Student: How does a binder grip a surface where hydrophobic side chains and a strand's polar backbone lie among acidic residues? That is the problem at this site on a bacterial acylphosphatase, and our binder is a nanobody.

The target sequence is: MQRCFVRVSGKVQGVWYRASAKARAQELGLTGYVKNLEDGQVALVLQGAEPAVAQMLDWCAQGPEQAKVDRVFVDDDWGDEIFLDFSVED

The starting nanobody is: EVQLLESGGGEVQPGGSLRLSCAASGFSIIIYPMSWYRQAPGKQREWVSTISIDGTTYYAESVKGRFTISRDNAKNTLYLQMSSLRAEDTAVYYCARHNVVLFDPREDPPFAVWGQGTLVTVKP

Tutor: All the structures and outcomes here are computed by a structure prediction model, so real binding may differ. Numbering is sequential along each chain, without an antibody scheme. The nanobody's CDR3 loop runs along the target strand from Val69 to Asp75, while CDR1 and CDR2 meet a helix bearing the target's Ala54 and Leu57.

Student: What does phenylalanine in place of Tyr32 do in the binder's CDR1?

Tutor: It is predicted to be beneficial and becomes the running best. Tyrosine rests against the target's Val74 and Asp76, hydrogen bonding to the latter's side chain and backbone. Phenylalanine keeps the packing without those bonds, so perhaps they do not repay the cost of taking the hydroxyl out of water.

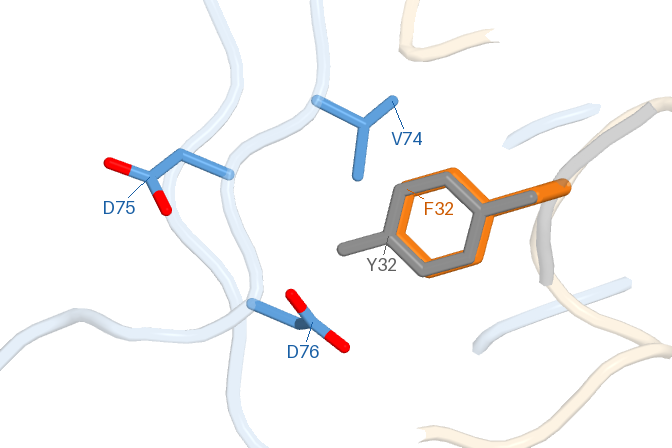
Phenylalanine (orange) in place of Tyr32 (gray), with target Val74, Asp75 and Asp76 in blue. Throughout, dashed lines are the polar contacts of just the one model drawn; the description keeps to bonds found in a majority of the models.

Student: And phenylalanine in place of Asn99, in CDR3?

Tutor: Computed binding goes down. The backbone still pairs with target Val74, but asparagine's additional hydrogen bond to that backbone disappears, as does its contact with target Phe73. Binder Ile30 and Ile31 gain contacts on the helix, apparently without making up the loss.

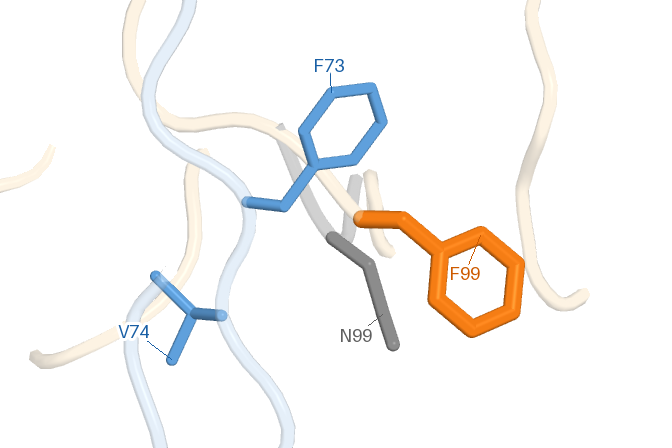
Phenylalanine in place of Asn99, beside target Phe73 and Val74.

Student: What about tryptophan in place of Asn99?

Tutor: It also underperforms in silico. Tryptophan retains the backbone pairing and touches target Phe73, but lacks the side-chain bond to Val74. Elsewhere in the binder, Phe111 loses contact with Phe73, Val100 gains it, and Ile30 reaches target Ala54. Touching Phe73 from position 99 seems insufficient.

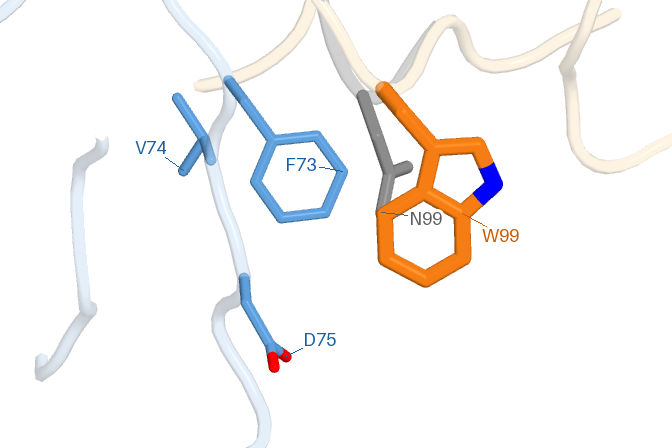
Tryptophan in place of Asn99, with target Phe73, Val74 and Asp75.

Student: How does isoleucine in place of Val100 fare, next along the loop?

Tutor: The replacement is predicted to be neutral, so valine stays. Both residues lie against target Arg71, and the larger isoleucine also reaches Phe73, with no evident benefit.

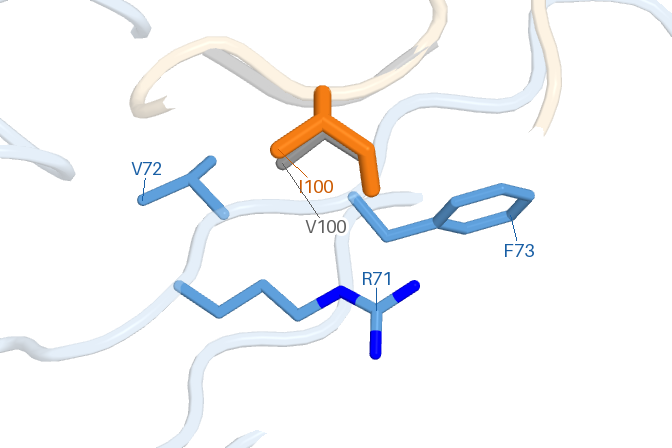
Isoleucine in place of Val100, alongside target Arg71, Val72 and Phe73.

Student: Back in CDR1, what happens with leucine in place of Ile31?

Tutor: It is predicted to be deleterious. Isoleucine touches the target's Gln2 and Ala54, and leucine keeps these while adding Val53 and Leu57. The contacts do not explain the decline, though leucine's different branching might suit the loop less well.

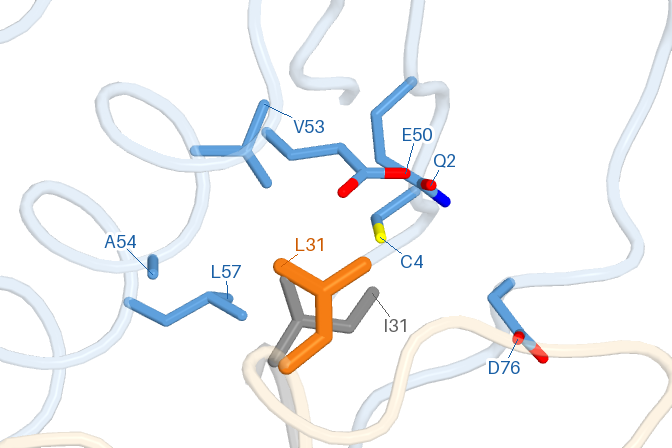
Leucine in place of Ile31, with target residues including Gln2, Val53, Ala54 and Leu57.

Student: And aspartate in place of Phe32?

Tutor: Computed binding falls steeply. Where phenylalanine sits against the target's Val74 and Asp76, this variant yields no reliable placement of the nanobody. A likely reason is that it removes a hydrophobic ring and brings negative charge near Asp76.

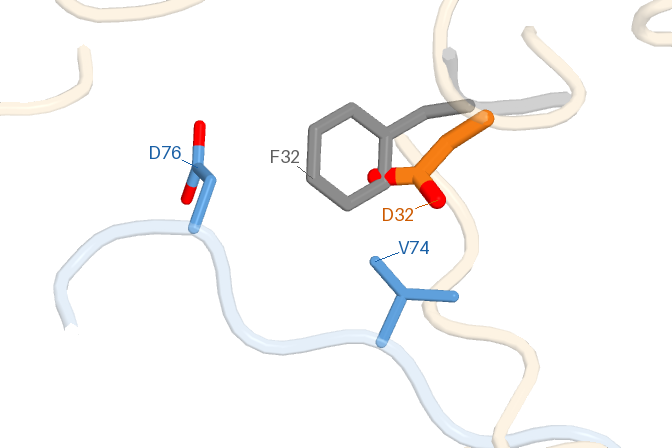
Aspartate in place of Phe32, laid onto the running best's pose beside target Val74 and Asp76.

Student: In CDR2, what comes of methionine in place of Ile53?

Tutor: This trial underperforms the running best in silico. Either side chain meets Leu57 and Asp58 on the target helix, so the contacts offer no explanation. Possibly the more flexible methionine costs more to hold still.

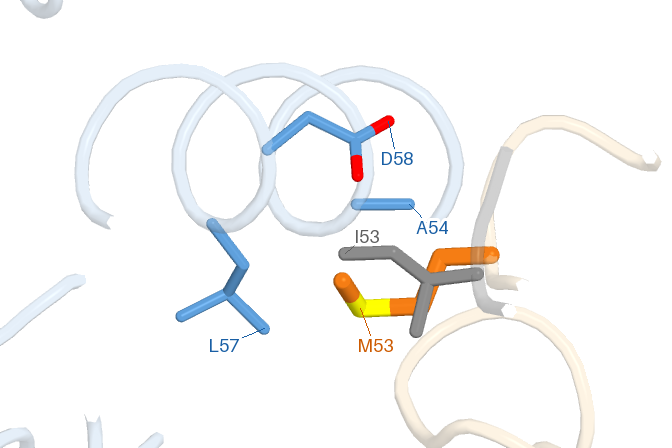
Methionine in place of Ile53, facing target Ala54, Leu57 and Asp58.

Student: What does isoleucine in place of Asn99 give?

Tutor: Lower computed binding. Backbone pairing with target Val74 survives, but the side chain neither bonds to that residue nor touches Phe73. Binder Ile30, Ile31 and Val100 pick up contacts, yet asparagine stays ahead. Phenylalanine, tryptophan and isoleucine all lose its extra hydrogen bond, which suggests that the bond matters.

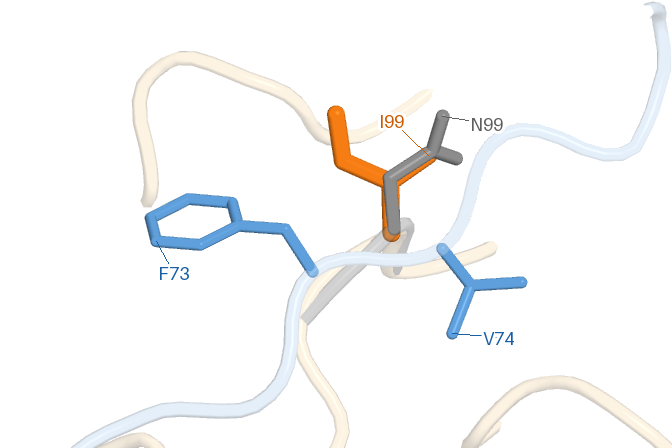
Isoleucine in place of Asn99, next to target Phe73 and Val74.

Student: How about tyrosine in place of Phe111, later in CDR3?

Tutor: Computed binding is about unchanged, and phenylalanine is kept. Both rings lean on target Phe73, and with tyrosine, binder Ile30 also meets target Ala54. The hydroxyl appears to be merely tolerated.

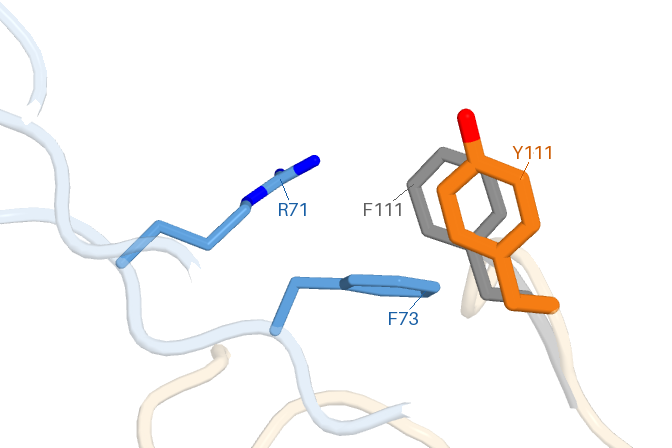
Tyrosine in place of Phe111, with target Arg71 and Phe73.

Student: And arginine in place of Ile53?

Tutor: That is predicted to be strongly deleterious. Isoleucine contacts the target's Leu57 and Asp58, whereas the arginine complex is too uncertain to assign contacts. One might expect a salt bridge to Asp58, but together with methionine, the result suggests that this spot prefers a compact hydrophobic residue.

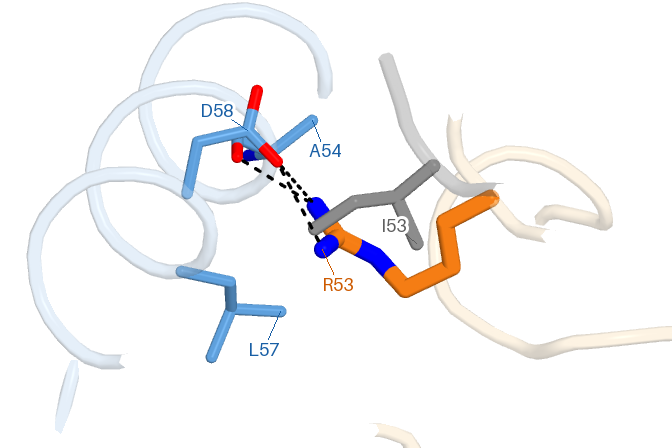
Arginine in place of Ile53, with target Ala54, Leu57 and Asp58.

Student: What about lysine in place of Arg97, at the base of CDR3?

Tutor: Computed binding drops. In the running best, arginine forms a salt bridge with target Asp76, which lysine only grazes. The charge is the same, so arginine's reach and broad guanidinium group probably make the difference.

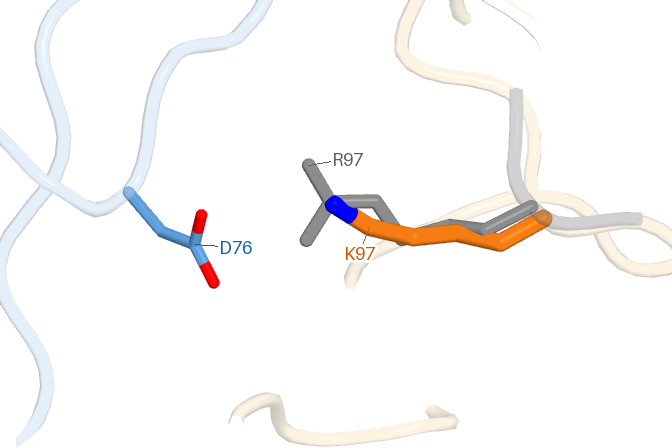
Lysine in place of Arg97, near target Asp76.

Student: How does glutamate in place of Phe32 do?

Tutor: It underperforms by a wide margin in silico. The ring that covers target Val74 and Asp76 is gone, and the model cannot settle on a bound arrangement. As with aspartate, lost packing and charge repulsion are plausible causes.

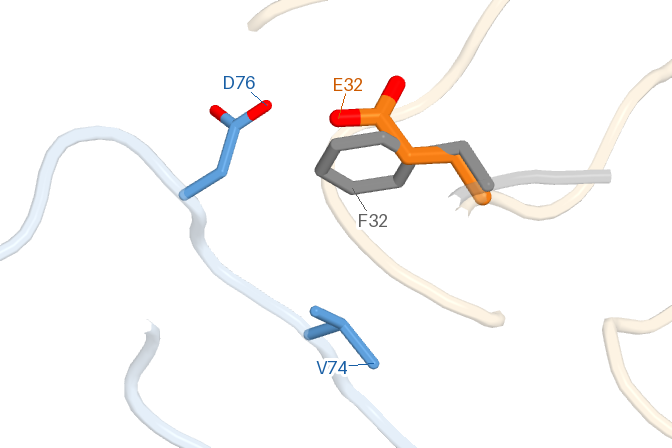
Glutamate in place of Phe32, with target Val74 and Asp76.

Student: And leucine in place of Val101, in CDR3?

Tutor: Computed binding goes up, and this variant, which retains Phe32, becomes the running best. Valine touches target Val72 and pairs with its backbone. Leucine does the same while extending to the target's Leu57 and Val74, so it seems to fill hydrophobic space between strand and helix.

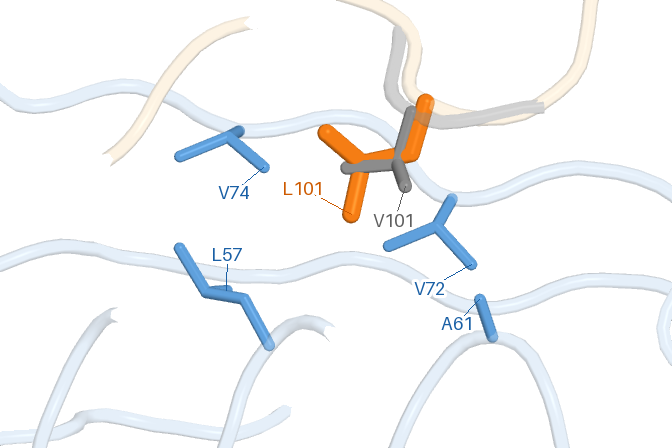
Leucine in place of Val101, among target Leu57, Ala61, Val72 and Val74.

Student: Next door, what does tyrosine in place of Leu102 do?

Tutor: The replacement is predicted to be deleterious. Leucine spans the target's Ala61 on the helix and Val69 on the strand, but tyrosine keeps only Ala61. Its flat ring may fit that corner less well than a branched chain.

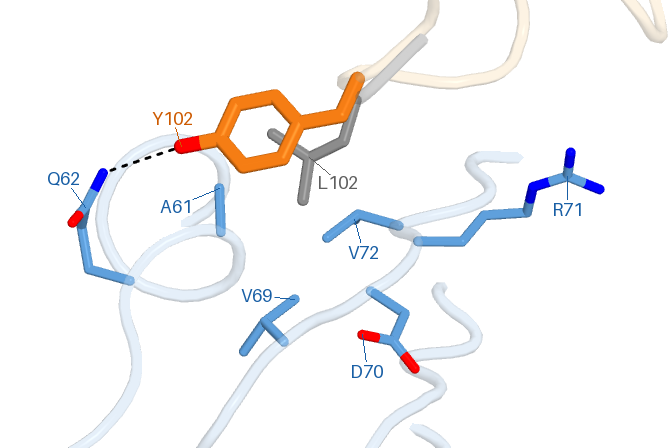
Tyrosine in place of Leu102, with target residues including Ala61 and Val69.

Student: What happens with aspartate in place of Tyr58, in the binder's CDR2?

Tutor: It outperforms the running best in silico and is carried forward. Neither residue makes a consistent contact with the target, so the contacts leave this gain unexplained. An indirect effect on the loop is only a guess.

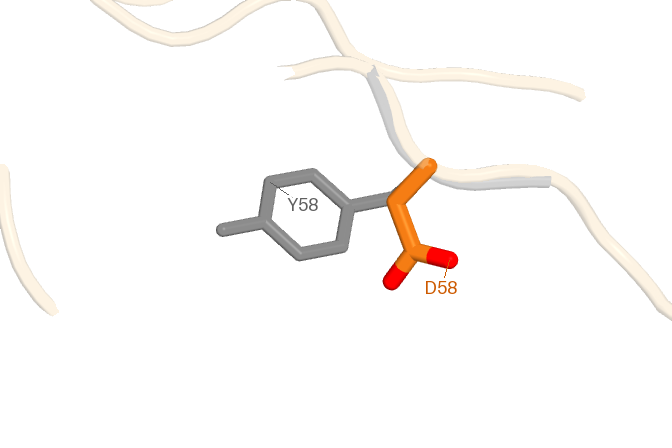
Aspartate in place of the binder's Tyr58, with no target residue close enough to draw.

Student: And tyrosine in place of Arg97?

Tutor: Computed binding goes down sharply. The salt bridge to target Asp76 vanishes, and tyrosine finds no lasting partner on the target. Binder Asn99 also loses its side-chain bond to target Val74, and binder Phe111 parts from target Phe73. Arginine may therefore help position CDR3 as well as pairing with the acid.

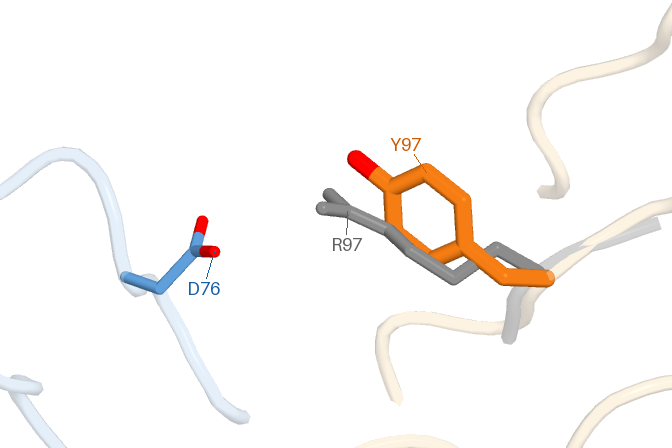
Tyrosine in place of Arg97, shown with target Asp76.

Student: What about histidine in place of Phe32?

Tutor: It underperforms in silico. Histidine keeps the contact with target Val74 but loses that with Asp76. Since phenylalanine also ranks above tyrosine and both acids, a nonpolar ring appears to suit this position.

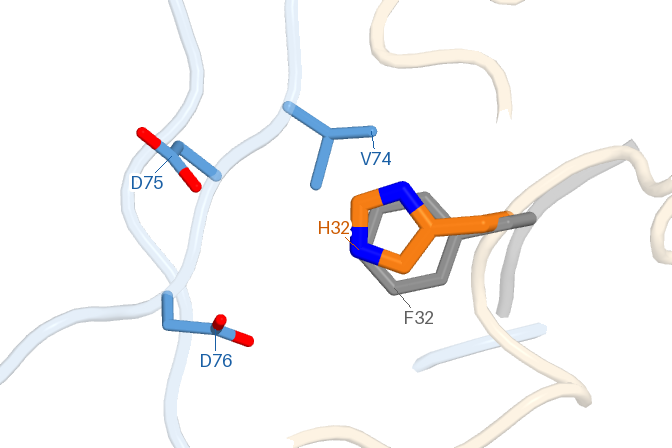
Histidine in place of Phe32, beside target Val74, Asp75 and Asp76.

Student: Where does that leave the nanobody?

Tutor: The overall best has phenylalanine in place of Tyr32, aspartate in place of Tyr58 and leucine in place of Val101. It far outperforms the start in silico, and its interface is predicted with confidence.

Its sequence is: EVQLLESGGGEVQPGGSLRLSCAASGFSIIIFPMSWYRQAPGKQREWVSTISIDGTTDYAESVKGRFTISRDNAKNTLYLQMSSLRAEDTAVYYCARHNVLLFDPREDPPFAVWGQGTLVTVKP

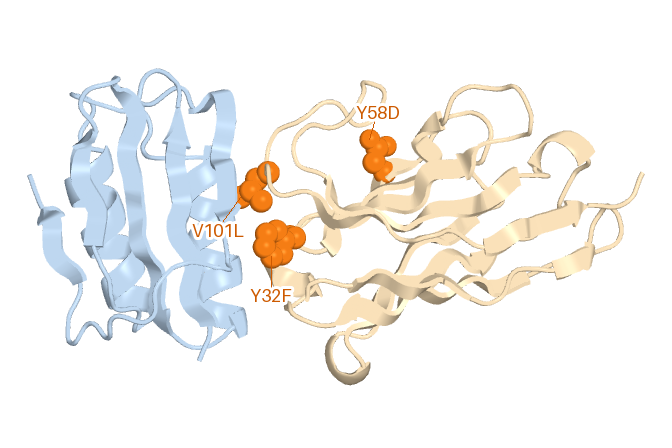
The whole final complex, with the target pale blue, the binder pale orange and side chains that differ from the start as orange spheres.

Student: So what does this target want from a binder?

Tutor: The predictions favor a CDR3 that pairs with the target strand through the backbones of binder residues 99 and 101. Asparagine at 99 adds a side-chain hydrogen bond, arginine at 97 reaches target Asp76, and leucines at 101 and 102 bridge strand and helix. Valine or isoleucine serves at 100, and phenylalanine or tyrosine at 111.

In the other binder loops, they favor phenylalanine at 32, isoleucines at 31 and 53 against the helix and, for unclear reasons, aspartate at 58. They argue most strongly against an acid at 32, arginine at 53 or tyrosine at 97, and also against trading the hydrogen bond of Asn99 for hydrophobic bulk.